Designing a minibinder for ribosomal protein L6

A tyrosine, offering both an aromatic ring and a hydrogen-bonding hydroxyl, marks this binding site on ribosomal protein L6 from Carpediemonas membranifera. The site also includes a short helix bearing leucines and a phenylalanine, a run of alanines, and several positively charged side chains.

The target sequence is: MDSSLTVKIPEGVRIECGRRVVRVSGPRGQLVKSFKHANVELKSKADAIVVTTWFNNNAQLALLRTVASHIQNMITGVTKGYRYKLRCAAAHFNIVSTINEKERTVELRHFLGEKMVRVVKLQNGVTATRDPNSKDGIVLEGNDIAAVSQTAASIQQCTRVRNKDLRKFLDGAYVQERGPIPDEE

The starting design is a three-helix minibinder of 69 residues: SLFREQLRARLEILFDDVGLSPAEQEYGYRVVAWRMAEKHPDLDYGDDLAGPPYSPADFEAFVEYVRRR

This is the structural model for those sequences.
Amino acid sequence: MDSSLTVKIPEGVRIECGRRVVRVSGPRGQLVKSFKHANVELKSKADAIVVTTWFNNNAQLALLRTVASHIQNMITGVTKGYRYKLRCAAAHFNIVSTINEKERTVELRHFLGEKMVRVVKLQNGVTATRDPNSKDGIVLEGNDIAAVSQTAASIQQCTRVRNKDLRKFLDGAYVQERGPIPDEE
Amino acid sequence: SLFREQLRARLEILFDDVGLSPAEQEYGYRVVAWRMAEKHPDLDYGDDLAGPPYSPADFEAFVEYVRRR
Repeated sequence: MDSSLTVKIPEGVRIECGRRVVRVSGPRGQLVKSFKHANVELKSKADAIVVTTWFNNNAQLALLRTVASHIQNMITGVTKGYRYKLRCAAAHFNIVSTINEKERTVELRHFLGEKMVRVVKLQNGVTATRDPNSKDGIVLEGNDIAAVSQTAASIQQCTRVRNKDLRKFLDGAYVQERGPIPDEE
Repeated sequence: SLFREQLRARLEILFDDVGLSPAEQEYGYRVVAWRMAEKHPDLDYGDDLAGPPYSPADFEAFVEYVRRR
């Protein structure tokens, strides 16, 4: 017994798949992802890609939905793109963030009053800019949601405190907004 | 609010670890929100700032309470 999900391919997007590797091309560029780890079949049609599994237990049905979601995220990434906005918050020592375009890093200074600079490398295809509408805001953008979200997570994790002092525990980077880039920007 | 959700999630881990009751945790969320709002008033704290404000002394007392657990 089999189950399948269909992901519709919007106009302006081309999907090629073979051997469980999916290539998605659109106005913003191209993304490639391997699904060789997933026990599913991928077939492209003129206006859709069909994801099929031959086992209908709950785990395989969940996997089917996950793979379909990943493909949809790739489509959204090459059409609209993804954006995460971050903000630094601190109870005592203000955190200073710097975007080093040459090195492709986000650098966090004065965390807990420390002299050490916390450095996070931007994932491939991710850009970082200042948020003009927010004090000390960081805007991360890219086509690959995995790359954008991982970069945001790395910024949060590099300011993670591991002690029980509540005065220090709260400091760090926080995600303020996330999602597809709005059309009129 | 994504900020409020992240703040509460972070605090919940600590509060559970030290064994605070649900009522103590709710007090903690609010007293922390008021403390952070002093420096970052433009962040969205949602309903954690509803009601009468907590003082810096309330925050410091709660910090010590948590530390001793």

All structures and changes in binding described here are computed predictions, not laboratory measurements. The tyrosine is the target's Tyr174, and every residue discussed with a number above 69 likewise belongs to the target, the others to the binder. Each mutant is made from the best design so far, and its mutations are kept only if it improves on that design.

How would you characterise the impact of V63A on the bound state? It is predicted to be essentially unaltered. Val63, in the binder's third helix, rests against the target's Leu166 and Arg167. Alanine still reaches both, which suggests that valine's extra carbons add little.

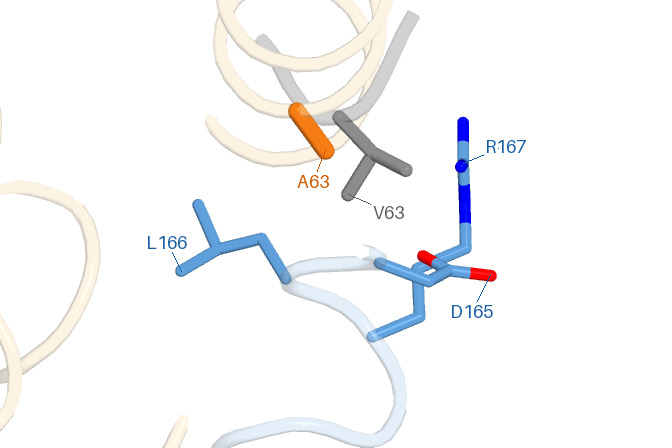
V63A beside target residues Asp165, Leu166 and Arg167, with the old side chain in gray, the new one in orange and the target's residues in blue. Only one of the repeated predictions is pictured each time, with dashes for its possible hydrogen bonds; the text counts only contacts that most of the models share.

Is R35H likely to strengthen binding? No, the prediction is neutral. Arg35, in the second helix, hydrogen bonds to the backbone of the target's Ala91, which the shorter histidine only grazes. Packing also shifts along the third helix, so the bond may be either dispensable or compensated.

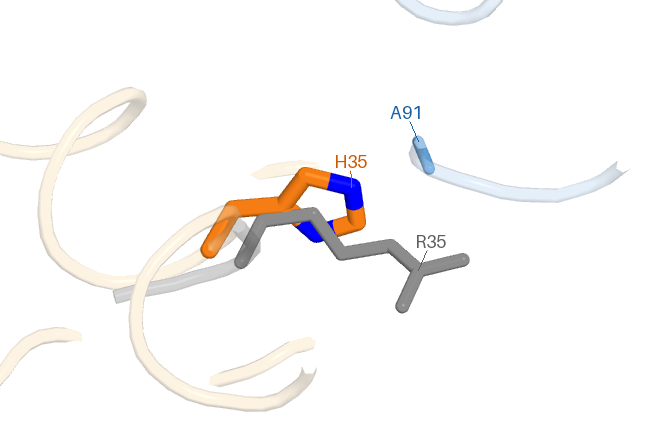
R35H next to the target's Ala91.

Does R10E/L11R give the target a stronger partner than the best design so far? No, a weaker one is predicted. In the first helix, Arg10 lies against the target's Phe169 and Tyr174 and hydrogen bonds to Tyr174 and the Asp171 backbone, while Leu11 meets Leu170. The mutant cannot be placed reliably on the target. Glutamate cannot donate arginine's hydrogen bonds, and a charge suits a leucine surface poorly, so either mutation could be responsible.

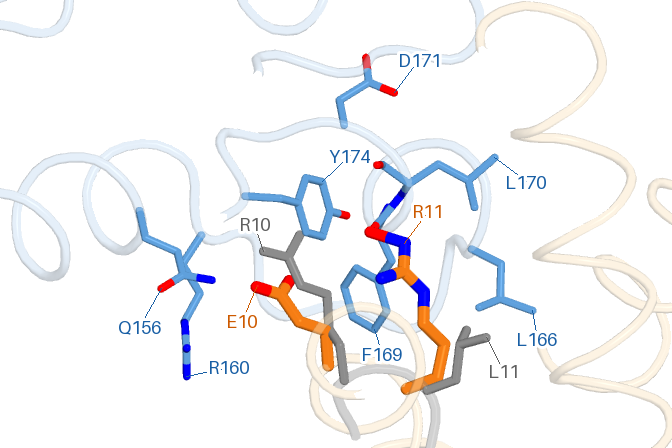
R10E/L11R among target residues including Arg160, Phe169, Leu170, Asp171 and Tyr174.

Does D17L reduce the binder's affinity for the target? No, predicted affinity seems steady. Asp17, in the first helix, forms a salt bridge with the target's Lys164, whereas leucine finds no lasting partner. Salt bridges often yield little when water can solvate both charges, which may be the case here.

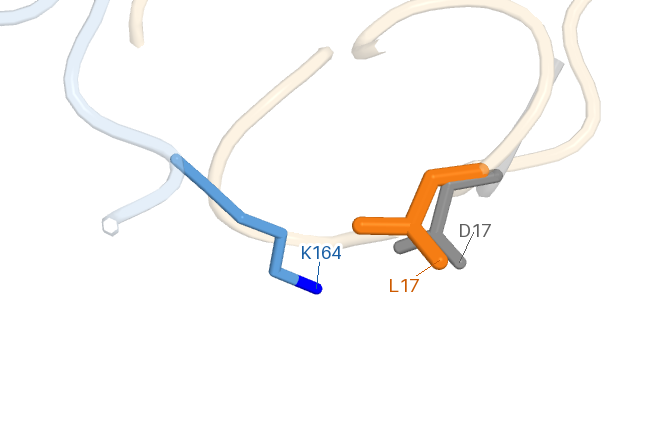
D17L near the target's Lys164.

If V32L/E60A were made, would binding suffer? No, it is expected to hold steady. In the second helix, Leu32 keeps valine's contact with the target's Leu170 and extends to Leu166, while in the third, Ala60 gives up glutamate's salt bridge to Arg167. Both mutations may be harmless, or a gain may cancel a loss.

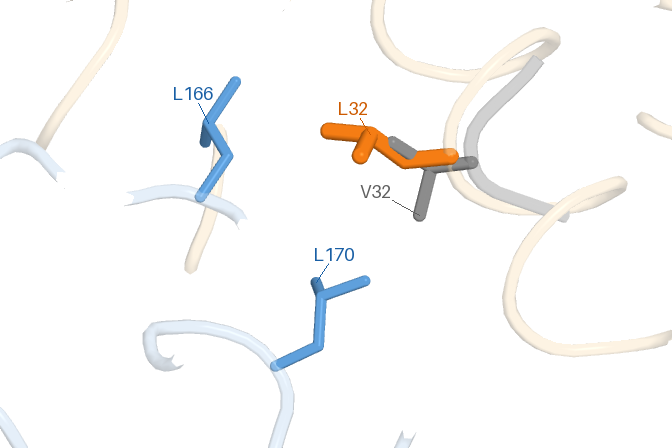
V32L with the target's Leu166 and Leu170.

What does F3N/R35M do to the bound state? It is predicted to be greatly destabilised. The mutations remove the first helix's Phe3 ring from the target's Tyr174 and take away the arginine that bonds to the Ala91 backbone, and no trustworthy bound arrangement emerges. Since R35H is tolerated, the lost aromatic packing is the likelier cause, although methionine at position 35 is not tested alone.

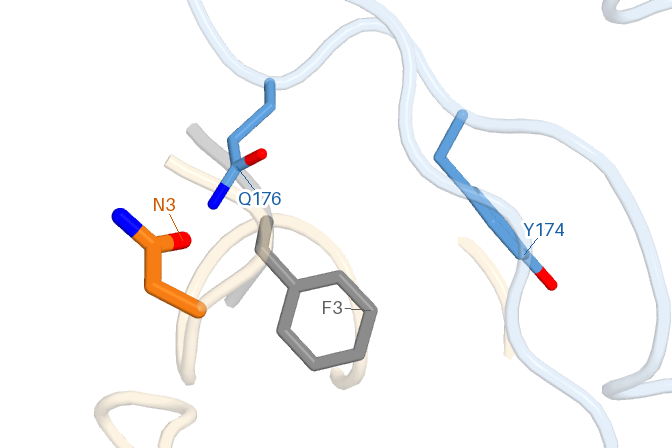
F3N beside the target's Tyr174 and Gln176.

Is V32A likely to strengthen binding? Yes, the prediction improves, and this mutant becomes the best design so far. Valine presses on the target's Leu170, while alanine only brushes it. Elsewhere, the binder's Phe15 now meets Leu166, Phe59 meets Leu170, and Arg10 is no longer close to the like charge of Arg160. The gain may come from this resettling of the surrounding residues more than from alanine's own contact.

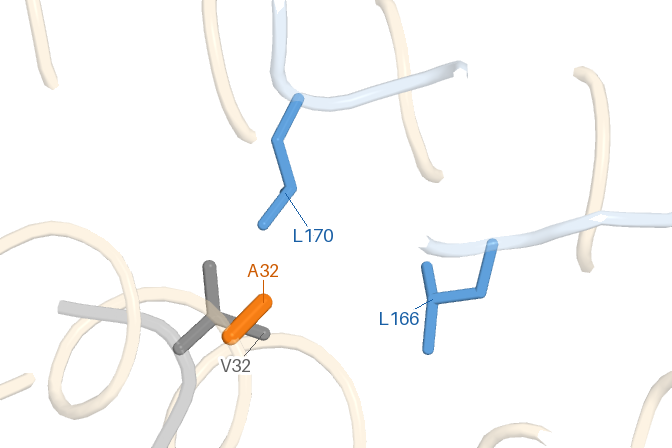
V32A facing the target's Leu166 and Leu170.

Does Q6F/H40F offer the target a stronger partner than the best design so far? No, the two are predicted to be equivalent. Gln6, in the first helix, hydrogen bonds to the target's Gln156 and the Val175 backbone. His40, in a binder loop, leans on Ala89 and bonds to the Ala90 backbone. The phenylalanines cannot make these bonds but lie against those same residues, so added packing may offset the loss.

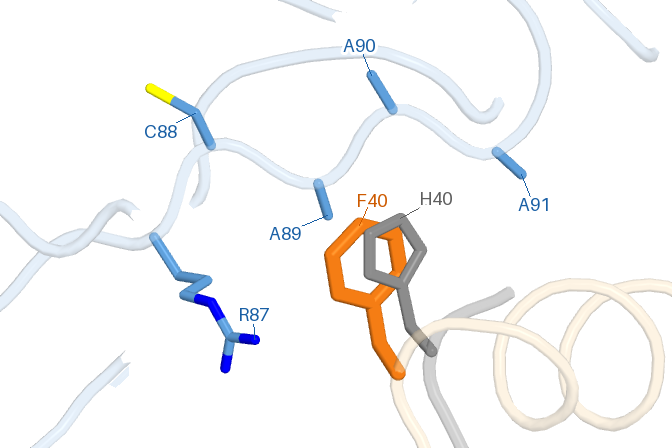
H40F along the target's stretch from Arg87 to Ala91.

Does V66D reduce affinity for the target? Yes, computed affinity decreases. Val66, in the third helix, just reaches the target's Lys164. Aspartate might seem a natural partner for lysine, yet it makes no stable contact, and the binder's Val18 loses its own contact with Lys164. The new charge may disturb local packing without earning a salt bridge in return.

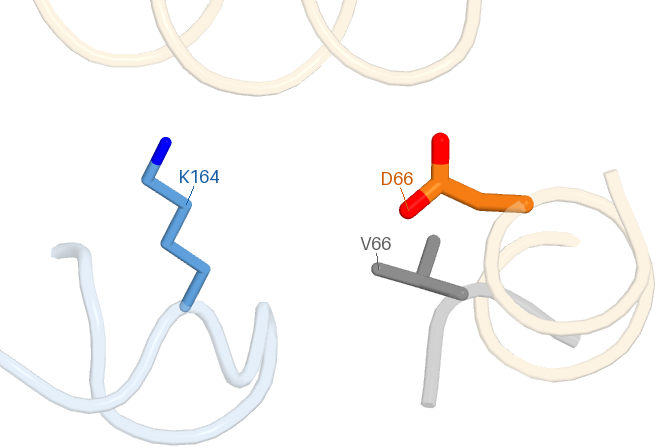
V66D near the target's Lys164.

Would binding suffer with D42E/E60W? No, it is predicted to stay level. In the binder's loop, Glu42 preserves aspartate's salt bridge to the target's Arg87 and also lies along that side chain. Trp60 trades the salt bridge to Arg167 for packing against Arg167 and His92. Meanwhile Leu43 slips off Arg87 and Val63 off Arg167, so contacts seem to be redistributed without net benefit.

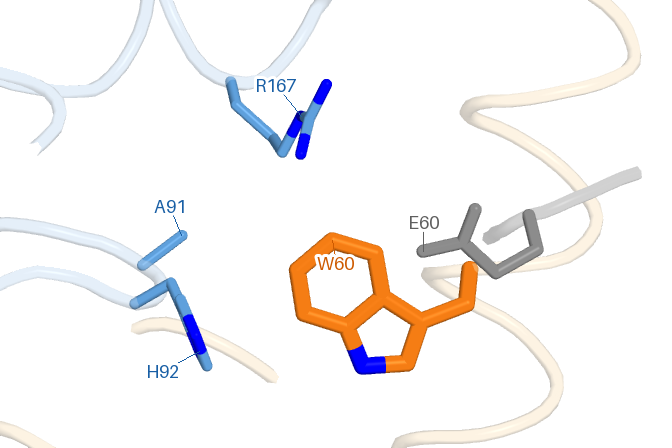
E60W with the target's Ala91, His92 and Arg167.

How does V18D affect the bound state? Its modelled stability is about the same. Val18, in the first helix, rests on the target's Lys164, and aspartate loses that contact without forming another. As at position 66, putting an acid near this lysine does not guarantee a salt bridge.

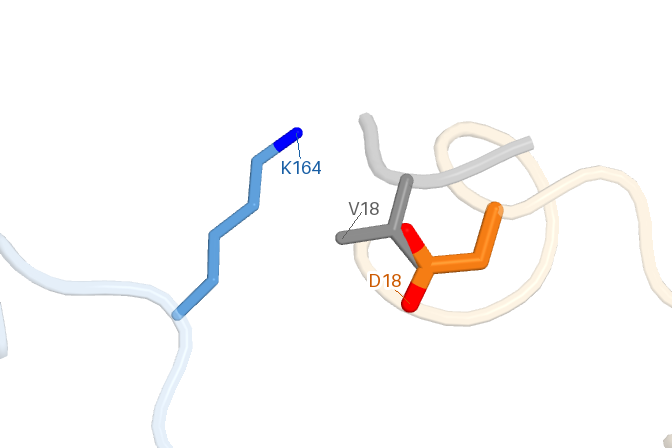
V18D beside the target's Lys164.

Is L43F likely to tighten binding? Yes, tighter binding is predicted, and L43F joins V32A in the best design so far. The loop's Leu43 touches only the target's Arg87, whereas phenylalanine spans Arg87, Ala89 and Gln176, and the binder's Met36 gains contact with Tyr174. A broad, flat ring plausibly covers these strands better, enough to outweigh the hydrogen bonds to the target's backbone that Arg35 and Lys39 lose.

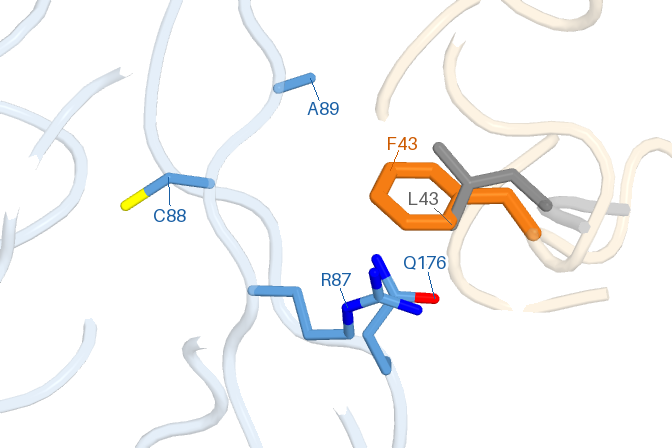
L43F with the target's Arg87, Cys88, Ala89 and Gln176.

Does L2E/A32I make a stronger partner than the best design so far? No, an equivalent one is expected. At the start of the first helix, Glu2 retains leucine's contacts with the target's Val175, Glu177 and Arg178, reaches Gln176 and adds a salt bridge to Arg178. Ile32 touches Leu166 as well as Leu170, but Arg10 loses its bond to the Asp171 backbone. Opposing effects could be cancelling, though the result cautions against assuming that position 32 must be small.

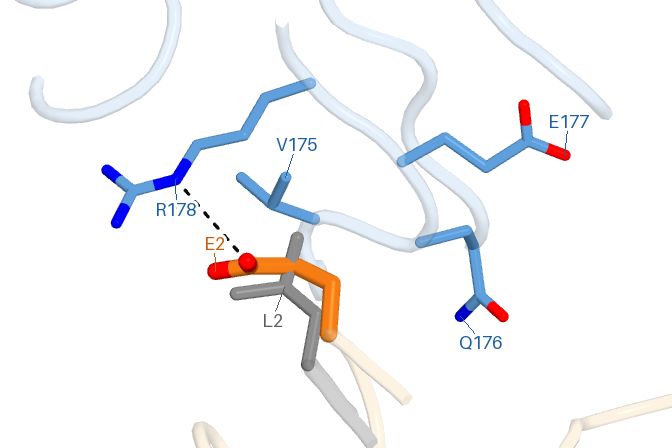
L2E along the target's strand from Val175 to Arg178.

Does H40V lower the binder's affinity? Yes, predicted affinity falls. Valine keeps the contact with the target's Ala89 but cannot reproduce histidine's hydrogen bond to the Ala90 backbone. The links from Arg10 to Tyr174, Asp17 to Lys164 and Lys39 to Asn94 also lose their hydrogen bond or salt bridge. Phenylalanine lacks histidine's bond too and is tolerated alongside Q6F, so the problem may be valine's shorter reach and lack of a ring.

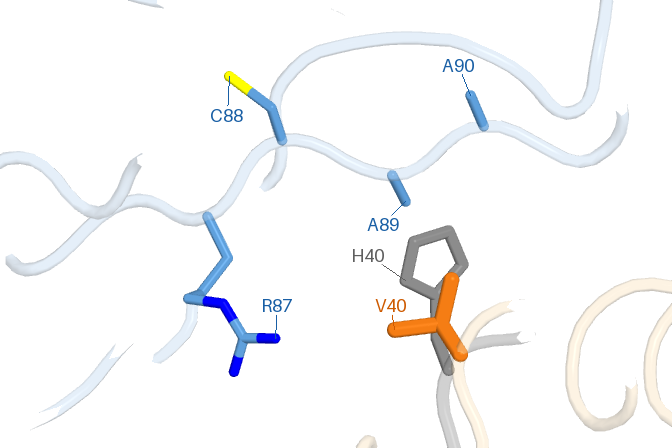
H40V beside the target's Arg87, Cys88, Ala89 and Ala90.

If I13E/R35H were made, would binding suffer? No, it is actually predicted to improve, and both mutations are carried forward. Ile13, in the first helix, has no regular partner on the target, but glutamate forms a salt bridge with Arg160, which Arg10 now also lies against. The acid may ease the meeting of the two arginines. His35 only skims Ala91 and Leu170, and R35H alone is neutral in the starting design, so I13E is the likelier contributor, though it is not tested separately.

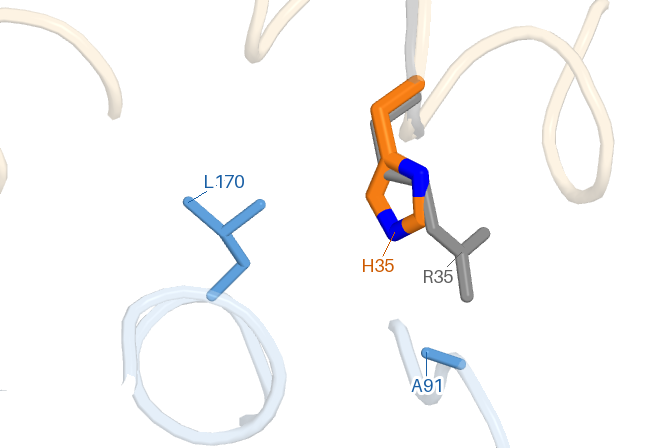
R35H near the target's Ala91 and Leu170.

What impact does Q25R/V63A have on the bound state? Little or none is predicted. Position 25, in the second helix, does not consistently reach the target as either glutamine or arginine. Ala63 keeps valine's contact with Leu166 and loses the one with Arg167, again suggesting that this position can spare some bulk.

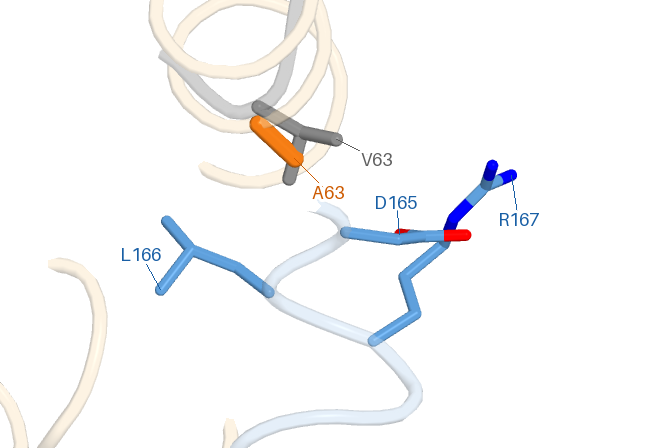
V63A with the target's Asp165, Leu166 and Arg167.

Is L11Y likely to strengthen binding? No, it is predicted to weaken it greatly. Leu11 sits against the target's Phe169 and Leu170. Tyrosine touches both and adds Leu166, but the neighbouring Arg10 loses its packing against Arg160 and Phe169. A larger side chain with a polar tip probably fits this hydrophobic patch poorly, even though it touches more of it.

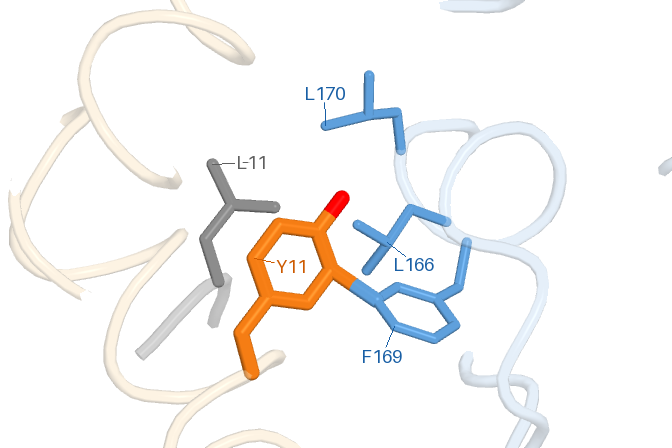
L11Y among the target's Leu166, Phe169 and Leu170.

Does E26Q give the target a stronger partner than the best design so far? No, the modelled result is equivalent. Neither glutamate nor glutamine at this second-helix position has a persistent contact with the target, so removing the charge presumably has little to act on.

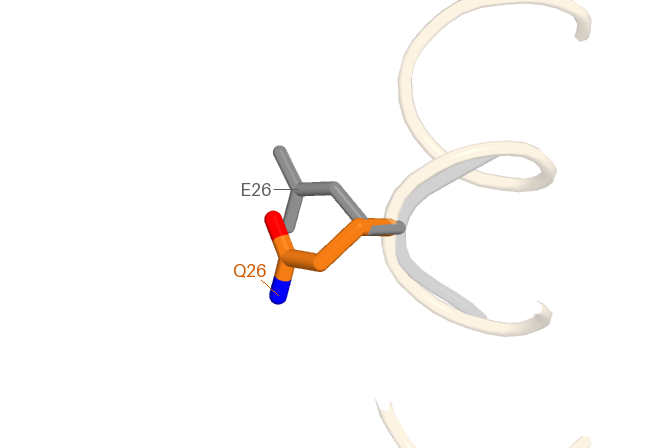
E26Q on the binder, with no target residue close enough to be drawn.

The best design overall carries I13E/V32A/R35H/L43F. It is predicted to bind far better than the starting design, and its interface is modelled with confidence.

Its sequence is: SLFREQLRARLEELFDDVGLSPAEQEYGYRVAAWHMAEKHPDFDYGDDLAGPPYSPADFEAFVEYVRRR

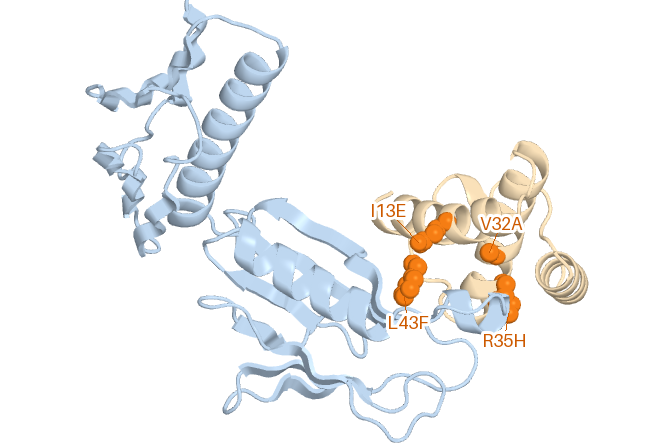
The whole final complex, with the target in pale blue, the binder in pale orange and the side chains changed by I13E/V32A/R35H/L43F as orange spheres.

The predictions favor a binder whose first helix surrounds the target's Tyr174 and Phe169, with an aromatic Phe3, an Arg10 that both packs and donates hydrogen bonds, and a moderately sized, nonpolar Leu11. An acid at position 13 appears to suit the target's Arg160. The evidence for positions 3, 10 and 13 comes from paired mutations and is therefore less direct. The target's Leu166 and Leu170 are covered by hydrophobic side chains, including the binder's Met36, Phe59 and Phe62, with alanine preferred to valine at position 32, although larger residues are tolerated there in paired mutants. Over Arg87 and Ala89, the predictions favor rings in the binder's loop, namely histidine or possibly phenylalanine at 40 and phenylalanine at 43.

They disfavor tyrosine at 11, valine at 40, aspartate at 66, and the paired mutations that remove Phe3 or Arg10 and Leu11. Positions 17, 18, 25, 26, 60 and 63 tolerate the substitutions tried, and the salt bridges to the target's Lys164 and Arg167 look optional. A new contact is best judged together with what it does to its neighbours, since touching more of this target does not by itself improve predicted binding.